# Nanobody variants against a DUF427 domain-containing protein

The target was a DUF427 domain-containing protein, possibly a single domain of it, and the binder was a nanobody (VHH). Nothing was tested at the bench: all structures and effects on binding were model predictions.

Target sequence: MSTGHRITIEQGTEHVRVVRDGQTIAESHSPLLLRETGCPVRYYLPPEDVRTELLTPSDTSTHCPFKGDASYWSLAGAPDLVWAYPTPKAEVAQVKDHFCFYDTEVVAA

Starting nanobody: DVQLQASGGGSVQAGGSLRLSCVASQNISDFALMGWYRQVPGSQRERVALIGKSSTDYAGSVEGRFTISRDNAKNSIYLQMNNLKPEDSAVYYCRAMNQYDYWGQGTQVTVSS

Here is the predicted structure of the unmutated complex.
Amino acid sequence: MSTGHRITIEQGTEHVRVVRDGQTIAESHSPLLLRETGCPVRYYLPPEDVRTELLTPSDTSTHCPFKGDASYWSLAGAPDLVWAYPTPKAEVAQVKDHFCFYDTEVVAA
Amino acid sequence: DVQLQASGGGSVQAGGSLRLSCVASQNISDFALMGWYRQVPGSQRERVALIGKSSTDYAGSVEGRFTISRDNAKNSIYLQMNNLKPEDSAVYYCRAMNQYDYWGQGTQVTVSS
């Protein structure tokens, strides 16, 4: 990380849920919380907390100079809602194979 | 830094149509996903329509009435809104997504009964 760009990752205990059209896609009490300069907090979910049978691999890939190359998955009929870093850069190695969703809900206790 | 400029909002009678445009400051092929969200005061922004590399997605409340499209040459996405209802009244926001989130400033849509 250089020139004021900062990434921190912490093991969370927040209860988070991803719900789409009334269906729970993922639910976790063990999200990794990734905080990054200029970004909202992101919840990276362990693969065991995600209904991966509902995900379809996508050809979409993006590059982050700080995290590496993201791979994307789609939900039936919904494009590229989910990403992960299969080979993350060393500074963010903790997020390897954790799934991150747009529009993740933090469930009130 | 990415800038998104949304336009095309306005006032129409129920049953009418509007077309929203969103112009990006860079090639829209750089994003995994783009789309439209809407918000009424006091509520969270809600998904309206998304467009990815090869597919589209619509909220159930707008399916069949709204169509999202993309023009890479103009760095733009569009939302064609037909058969508008009063409950479609909101500020509509363009969103562009890779692992980062970018939002436009919004454009007001008002549908009177």
């Amino acid at each position: 990380m250089s020139t004021g760009h900062r990434i921190t990752i912490e093991q969370g205990t927040e209860h988070v849920r991803v719900v789409r059209d009334g269906q729970t896609i993922a639910e976790s009490h063990s999200p990794l919380l990734l905080r990054e300069t200029g970004c909202p907090v992101r919840y990276y979910l362990p693969p065991e907390d995600v209904r991966t049978e509902l995900l379809t691999p996508s050809d979409t890939s993006t590059h982050c100079p700080f995290k590496g190359d993201a791979s994307y998955w789609s939900l039936a009929g919904a494009p590229d809602l989910v990403w992960a870093y299969p080979t993350p850069k060393a500074e963010v190695a903790q997020v390897k194979d954790h799934f991150c969703f747009y529009d993740t809900e933090v469930v009130a206790a | 830094d990415v800038q998104l400029q949304a336009s095309g909002g306005g006032s129409v009678q129920a049953g009418g149509s509007l077309r929203l445009s969103c112009v990006a400051s860079q090639n829209i092929s750089d994003f995994a996903l783009m789309g439209w969200y809407r918000q009424v005061p006091g509520s969270q922004r809600e998904r309206v329509a998304l467009i990815g590399k090869s597919s589209t997605d619509y909220a159930g409340s707008v399916e069949g009435r709204f169509t999202i499209s993309r023009d890479n040459a103009k760095n733009s996405i569009y939302l064609q809104m037909n058969n508008l209802k009063p409950e479609d009244s909101a500020v509509y926001y363009c969103r562009a997504m890779n692992q980062y989130d970018y939002w436009g400033q919004g454009t007001q849509v008002t549908v009177s009964s």

Numbering is sequential along each chain rather than following an antibody scheme.

The target site spanned strands and loops, mixing charged residues (R20, D21, E36, R42, D103) with ring-bearing ones (Y72, P79, Y102). At the start, the binder's framework residues Y37 and R47 met target D103 and D21, respectively. In CDR1, A32 lay against target Y72 and L33 against target P79 and Y102, while CDR2 residue D57 paired with target R20. CDR3 reached target E36, C39, R42, T62, C64, Y102 and D103.

Mutations are always in the binder, and each variant was built on, and compared with, the best design so far.

## L50→V, K53→T and R95→H

In silico, L50→V, K53→T and R95→H together were expected to lower affinity. In CDR2, L50 had grazed target L81, and K53 had grazed target T60 and D80. CDR3 residue R95 had formed a salt bridge with target D103, though close to the like charge of target R42. The variant could not be placed reliably, so no single mutation could be blamed. The starting design was retained.

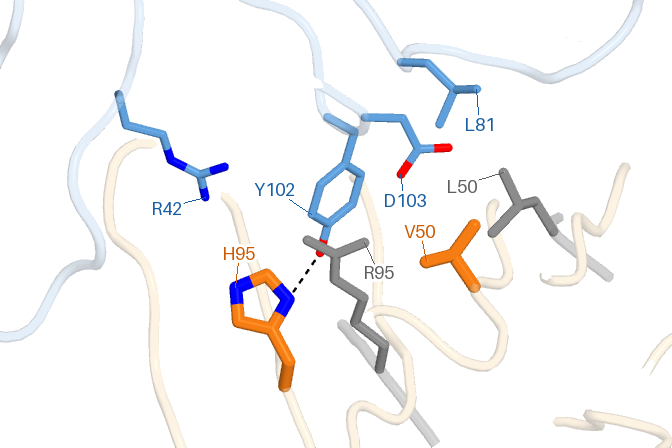
R95→H and L50→V near target R42, L81, Y102 and D103, with old side chains gray, new ones orange and target residues blue. The close-ups each come from a single predicted structure, whose polar contacts are dashed; the text follows the consensus of the predictions, so the two can differ.

## M97→N

Due to M97→N, the predicted interaction was reinforced. This CDR3 methionine had rested against target Y102, and asparagine kept that contact while adding a hydrogen bond to it. Tyrosine offers both a ring and a hydroxyl, so a small amide may have made fuller use of it in this setting. N97 was carried forward.

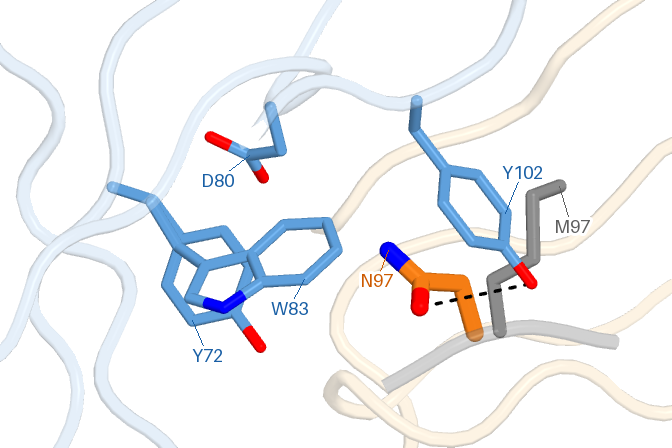
M97→N with target Y72, D80, W83 and Y102.

## G52→T

For G52→T, the computed binding verdict was strongly unfavorable. The CDR2 glycine had only brushed target P79, and the threonine variant had no dependable binding pose. A branched side chain may have been hard to accommodate in the loop as it then stood, but there were no contacts to confirm this. G52 stayed.

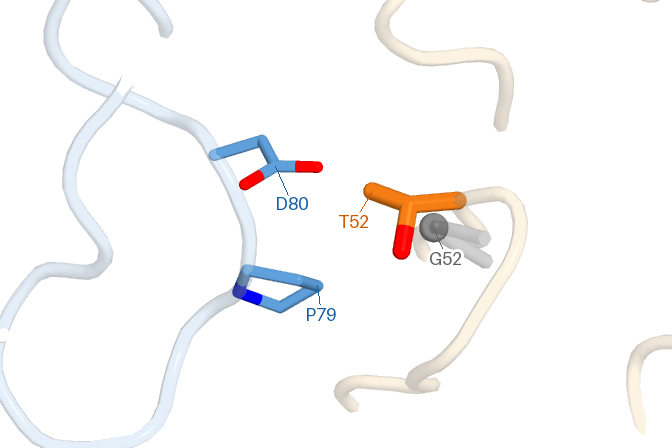
G52→T beside target P79 and D80.

## N97→D

Taken alone, N97→D was predicted to bind less tightly than the best design so far. Aspartate still lay against target Y102 but exchanged the hydrogen bond for a salt bridge with target R42. Nearby, binder Q99 lost its hydrogen bond to target T62, and binder Y100 left target C64 while gaining H5. The new charge pair apparently did not repay the rearrangement or the cost of desolvating a carboxylate. N97 remained.

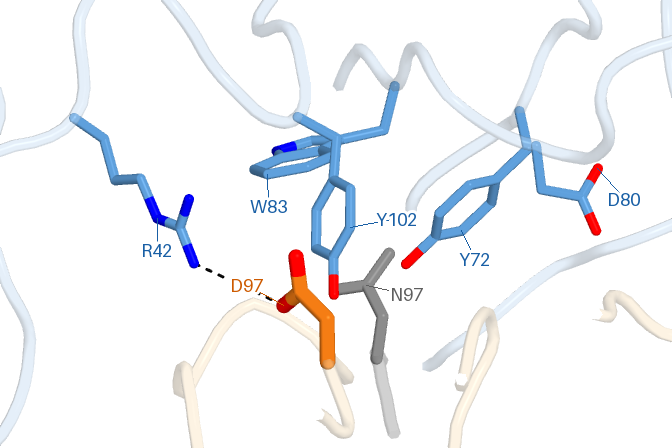
N97→D with target R42, Y72, D80, W83 and Y102.

## S55→G

In this binder, S55→G boosted predicted binding. Serine and glycine at this CDR2 position both made only glancing contact with target P79, so the local contacts did not explain the gain. Farther away, binder R95 acquired a hydrogen bond to target Y102. Glycine takes up little room and allows unusual backbone angles, which may have let the loop settle. G55 joined N97 in the best design so far.

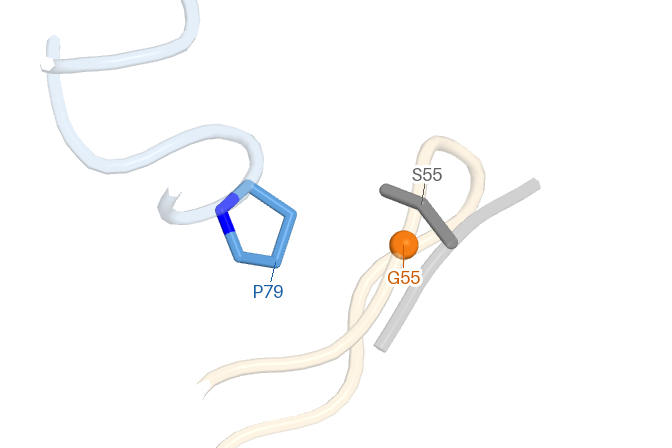
S55→G next to target P79.

## G52→T

With G55 now present, G52→T rendered the modelled binder less sticky toward the target. Where glycine had skimmed target P79 and D80, threonine hydrogen-bonded to the P79 backbone and pressed against D80. Binder S54 also bonded to target T60 and D80. However, binder L33 left target P79, and binder R47 and R95 lost their bonds to target D103 and Y102, respectively. These losses seemed to outweigh the local gains, and the mutation was dropped.

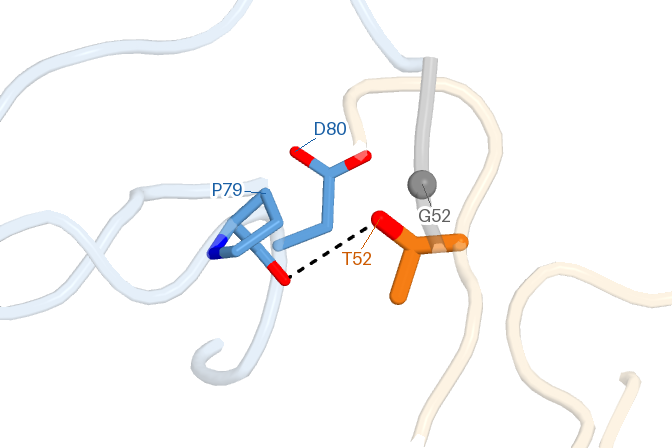
G52→T with target P79 and D80.

## Q99→E

In silico, Q99→E left affinity about the same. Like glutamine, glutamate at this CDR3 position hydrogen-bonded to target T62 and Y85, lay against target W83 and Y85, and kept a backbone bond to target R42. Contacts with target Y72 and A70 disappeared, while binder N98 settled against target T62. The similar shapes probably preserved what mattered, and the charge brought no evident benefit. Q99 was kept.

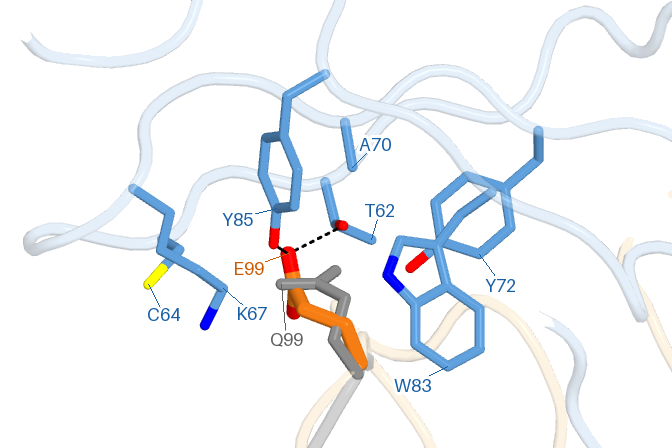
Q99→E among target T62, A70, Y72, W83 and Y85.

## K53→R

Due to K53→R, the modelled interaction was undermined. The backbone of this CDR2 lysine had hydrogen-bonded to target D80, whereas arginine simply leaned on target T60. Target D103 also switched its salt bridge from binder R47 to binder R95. The charge was conserved, so the bulkier guanidinium group may have nudged the loop out of place. Lysine stayed.

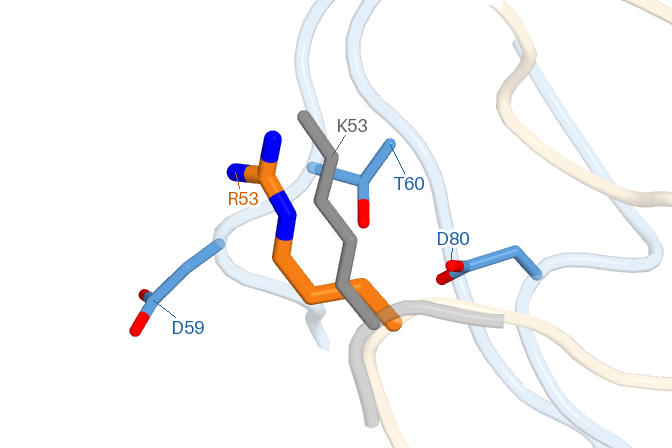
K53→R near target D59, T60 and D80.

## Y100→H

For Y100→H, the predicted verdict on binding was strongly unfavorable. The CDR3 tyrosine had hydrogen-bonded to target E36 and nestled against E36, C39 and C64. Histidine touched only target G38 and C39, and binder R47 lost its salt bridge to target D103. The shorter, more polar ring probably could not cover this patch as well, and a new bond from binder N97 to target R42 did not compensate. Y100 was retained.

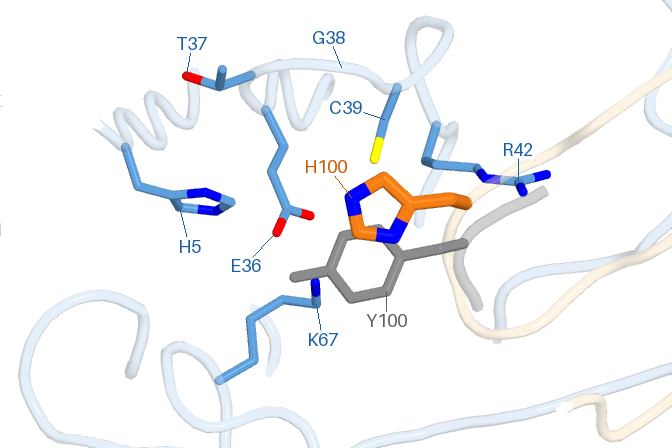
Y100→H with target E36, G38, C39 and R42.

## R95→L

Taken alone, the R95→L variant was expected to bind less tightly than the best design so far. Arginine had both lain against target Y102 and hydrogen-bonded to it, and leucine kept only the nonpolar contact. Binder D101 took up a bond to that tyrosine, but binder Y100 lost its packing against target E36 and C64. Arginine's length and polar tip may have helped position CDR3. The mutation was not kept.

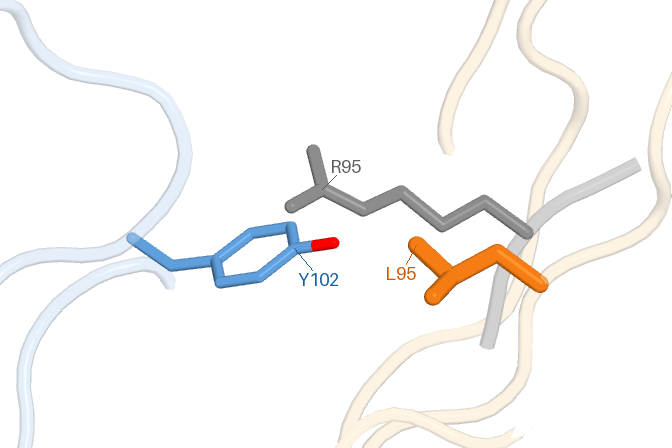
R95→L beside target Y102.

## R95→V

In this binder, R95→V sharply reduced predicted binding. Valine scarcely reached target Y102, and binder Y100 lost its hydrogen bond to target E36 and its contact with C64. A new salt bridge between binder D101 and target R42 did not rescue the variant. The order of arginine, then leucine, then valine suggested that reach mattered here. R95 stayed.

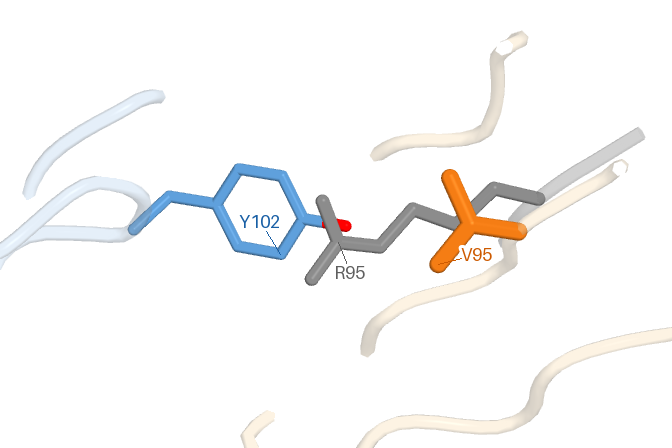
R95→V beside target Y102.

## A32→N, N97→M and D101→N

Together, A32→N, N97→M and D101→N rendered the binder less sticky in the model. In CDR1, N32 replaced alanine's packing on target Y72 with a hydrogen bond. M97 lay against target Y102 as asparagine had, and position 101 in CDR3 remained marginal to the interface. Binder R95 left target Y102 and took over target D103 from binder R47. The loss could not be assigned to one mutation, and none was adopted here.

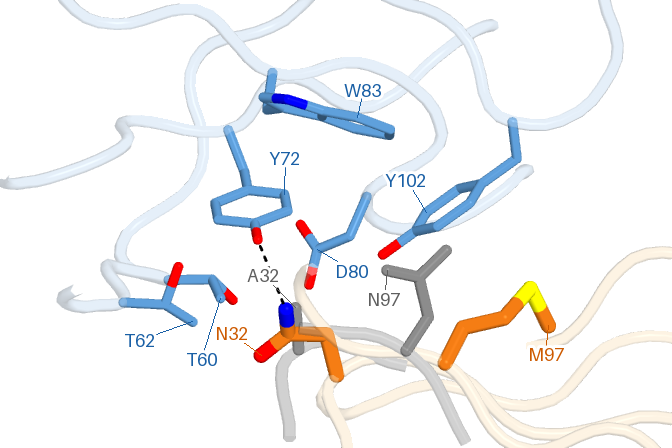
A32→N and N97→M with target T60, T62, Y72, D80, W83 and Y102.

## N98→L

In silico, N98→L was expected to lower affinity. This CDR3 asparagine had sat lightly against target T62 and Y72. Leucine made firmer contact with T62, but binder Y100 came away from target C64. Extra nonpolar bulk beside a polar threonine may have gained too little to offset the disturbance of the loop. N98 remained.

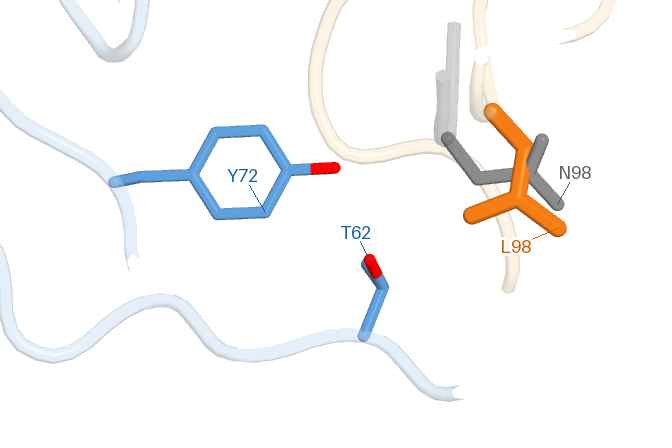
N98→L near target T62 and Y72.

## L50→Y

Due to L50→Y, the computed interaction was weakened. The CDR2 leucine had rested against target D103. Tyrosine hydrogen-bonded to it and packed against target L81 and Y102, while binder L33 gained contact with target D80 and L81. The richer contacts did not account for the outcome, although crowding by the larger ring was a possible cause. L50 was kept.

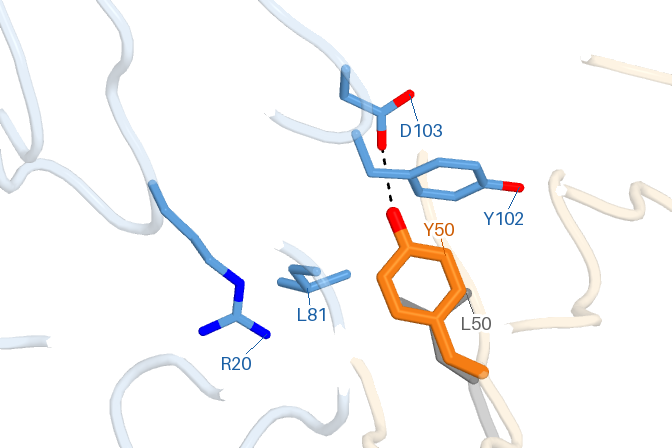
L50→Y with target R20, L81, Y102 and D103.

## G55→M

For G55→M, the modelled binding verdict was unfavorable. Methionine lay against target P79, which glycine had hardly reached. However, binder R95 lost its hydrogen bond to target Y102 and replaced binder R47 as the partner of target D103. As with serine, a side chain here seemed to cost more than it gave. G55 stayed.

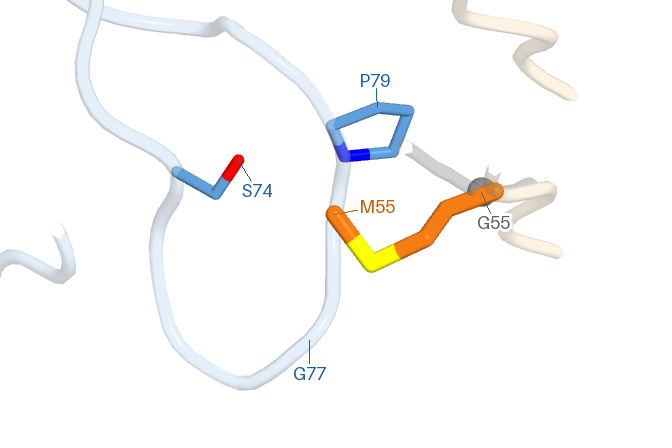
G55→M near target S74, G77 and P79.

## G55→I

Taken alone, G55→I was predicted to bind far less tightly than the best design so far. Isoleucine also met target P79 and brought the same exchange at target D103, but binder R95 now lost its packing on target Y102 as well as the hydrogen bond. Branching next to the backbone restricts a loop, which could explain the larger penalty. Glycine was again retained.

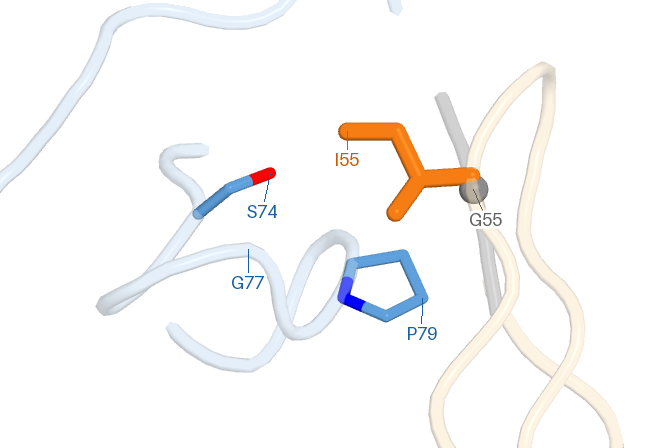
G55→I near target S74, G77 and P79.

## D30→V, G52→T and N97→M

In this binder, D30→V, G52→T and N97→M together greatly boosted predicted binding, and the pose shifted. In CDR1, D30 had grazed target T62, whereas valine made no lasting contact. T52 went beyond glycine's light touch, hydrogen-bonding to target D80 and the P79 backbone, and binder S54 bonded to D80 too. M97 stayed against target Y102, which gained binder A32 and lost binder R95. Binder L33 left target P79.

G52→T alone had been unfavorable on this same design, and D30→V was never tried separately, so the credit belonged to the combination. The shifted pose may have suited the polar contacts of CDR2. All three were carried forward.

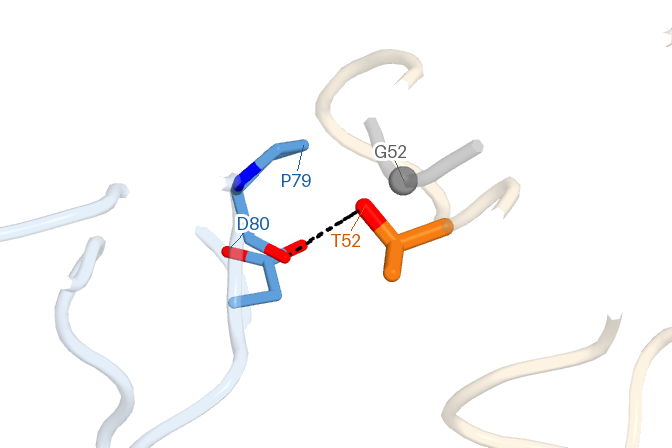
G52→T with target P79 and D80.

## M97→W

M97→W rendered the binder much less sticky toward the target in the prediction. Tryptophan extended methionine's contact with target Y102 to target Y72 and W83. Meanwhile, binder A32 lost target Y102, and binder R47 lost target R20 and D103. Binder R95 paired with D103 instead, close to the like charge of target R42. The large indole probably displaced its neighbors. M97 stayed.

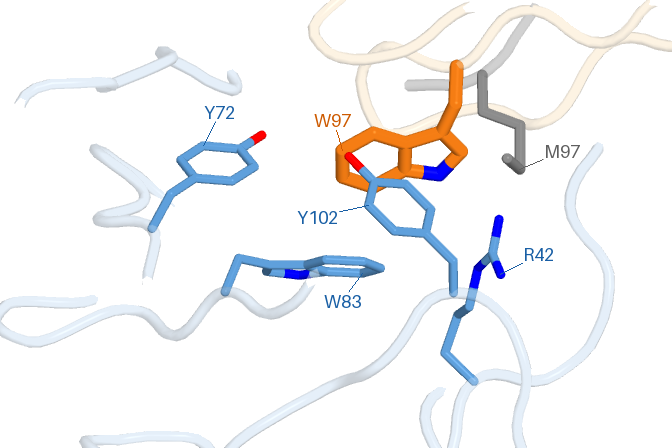
M97→W among target R42, Y72, W83 and Y102.

## What the predictions favored

The best design overall differed from the start by D30→V, G52→T and S55→G, with position 97 back at methionine. It had a confidently modelled interface and was predicted to bind far better than the starting nanobody.

Final sequence: DVQLQASGGGSVQAGGSLRLSCVASQNISVFALMGWYRQVPGSQRERVALITKSGTDYAGSVEGRFTISRDNAKNSIYLQMNNLKPEDSAVYYCRAMNQYDYWGQGTQVTVSS

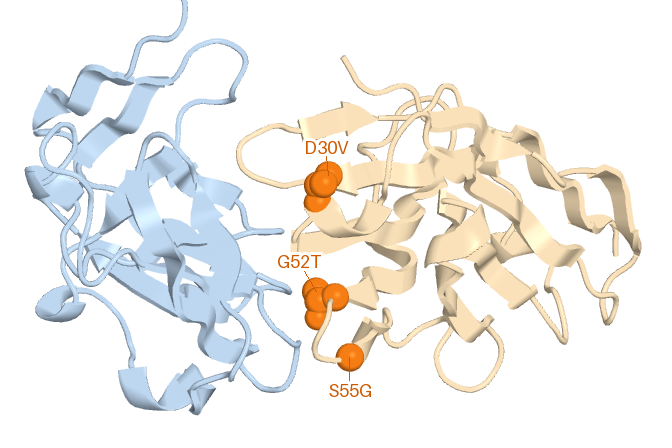
The final complex, with the target pale blue, the binder pale orange and side chains that differ from the start as orange spheres.

In CDR2, the predictions favored small hydroxyl side chains facing target D80: binder T52 and S54, with S54 also bonding to target S58 and T60. T52 paid off only alongside V30 and M97. Glycine was preferred at binder position 55, lysine over arginine at 53, and leucine over tyrosine at 50.

Target Y102 was best served by modestly sized side chains, finally binder A32, L33 and M97, with asparagine also workable at 97. Charge pairing came from binder R47 with target D21 and D103 and from binder D57 with target R20, while binder Y37 hydrogen-bonded to D103.

In CDR3, the backbones of binder N98 and Q99 bonded to target R42, and position 99 tolerated glutamate. Binder Y100 and R95 beat their replacements, though this was tested only before the pose shifted. Afterward, Y100 lay against target G38 and C39, and R95 had no clear target contact.

The predictions argued against bulk at binder position 55, tryptophan or aspartate at 97, leucine at 98, histidine at 100 and shorter nonpolar residues at 95. They also warned against adding local contacts at the expense of existing ones, particularly the salt bridge from binder R47 to target D103, which many of the poorer variants lost.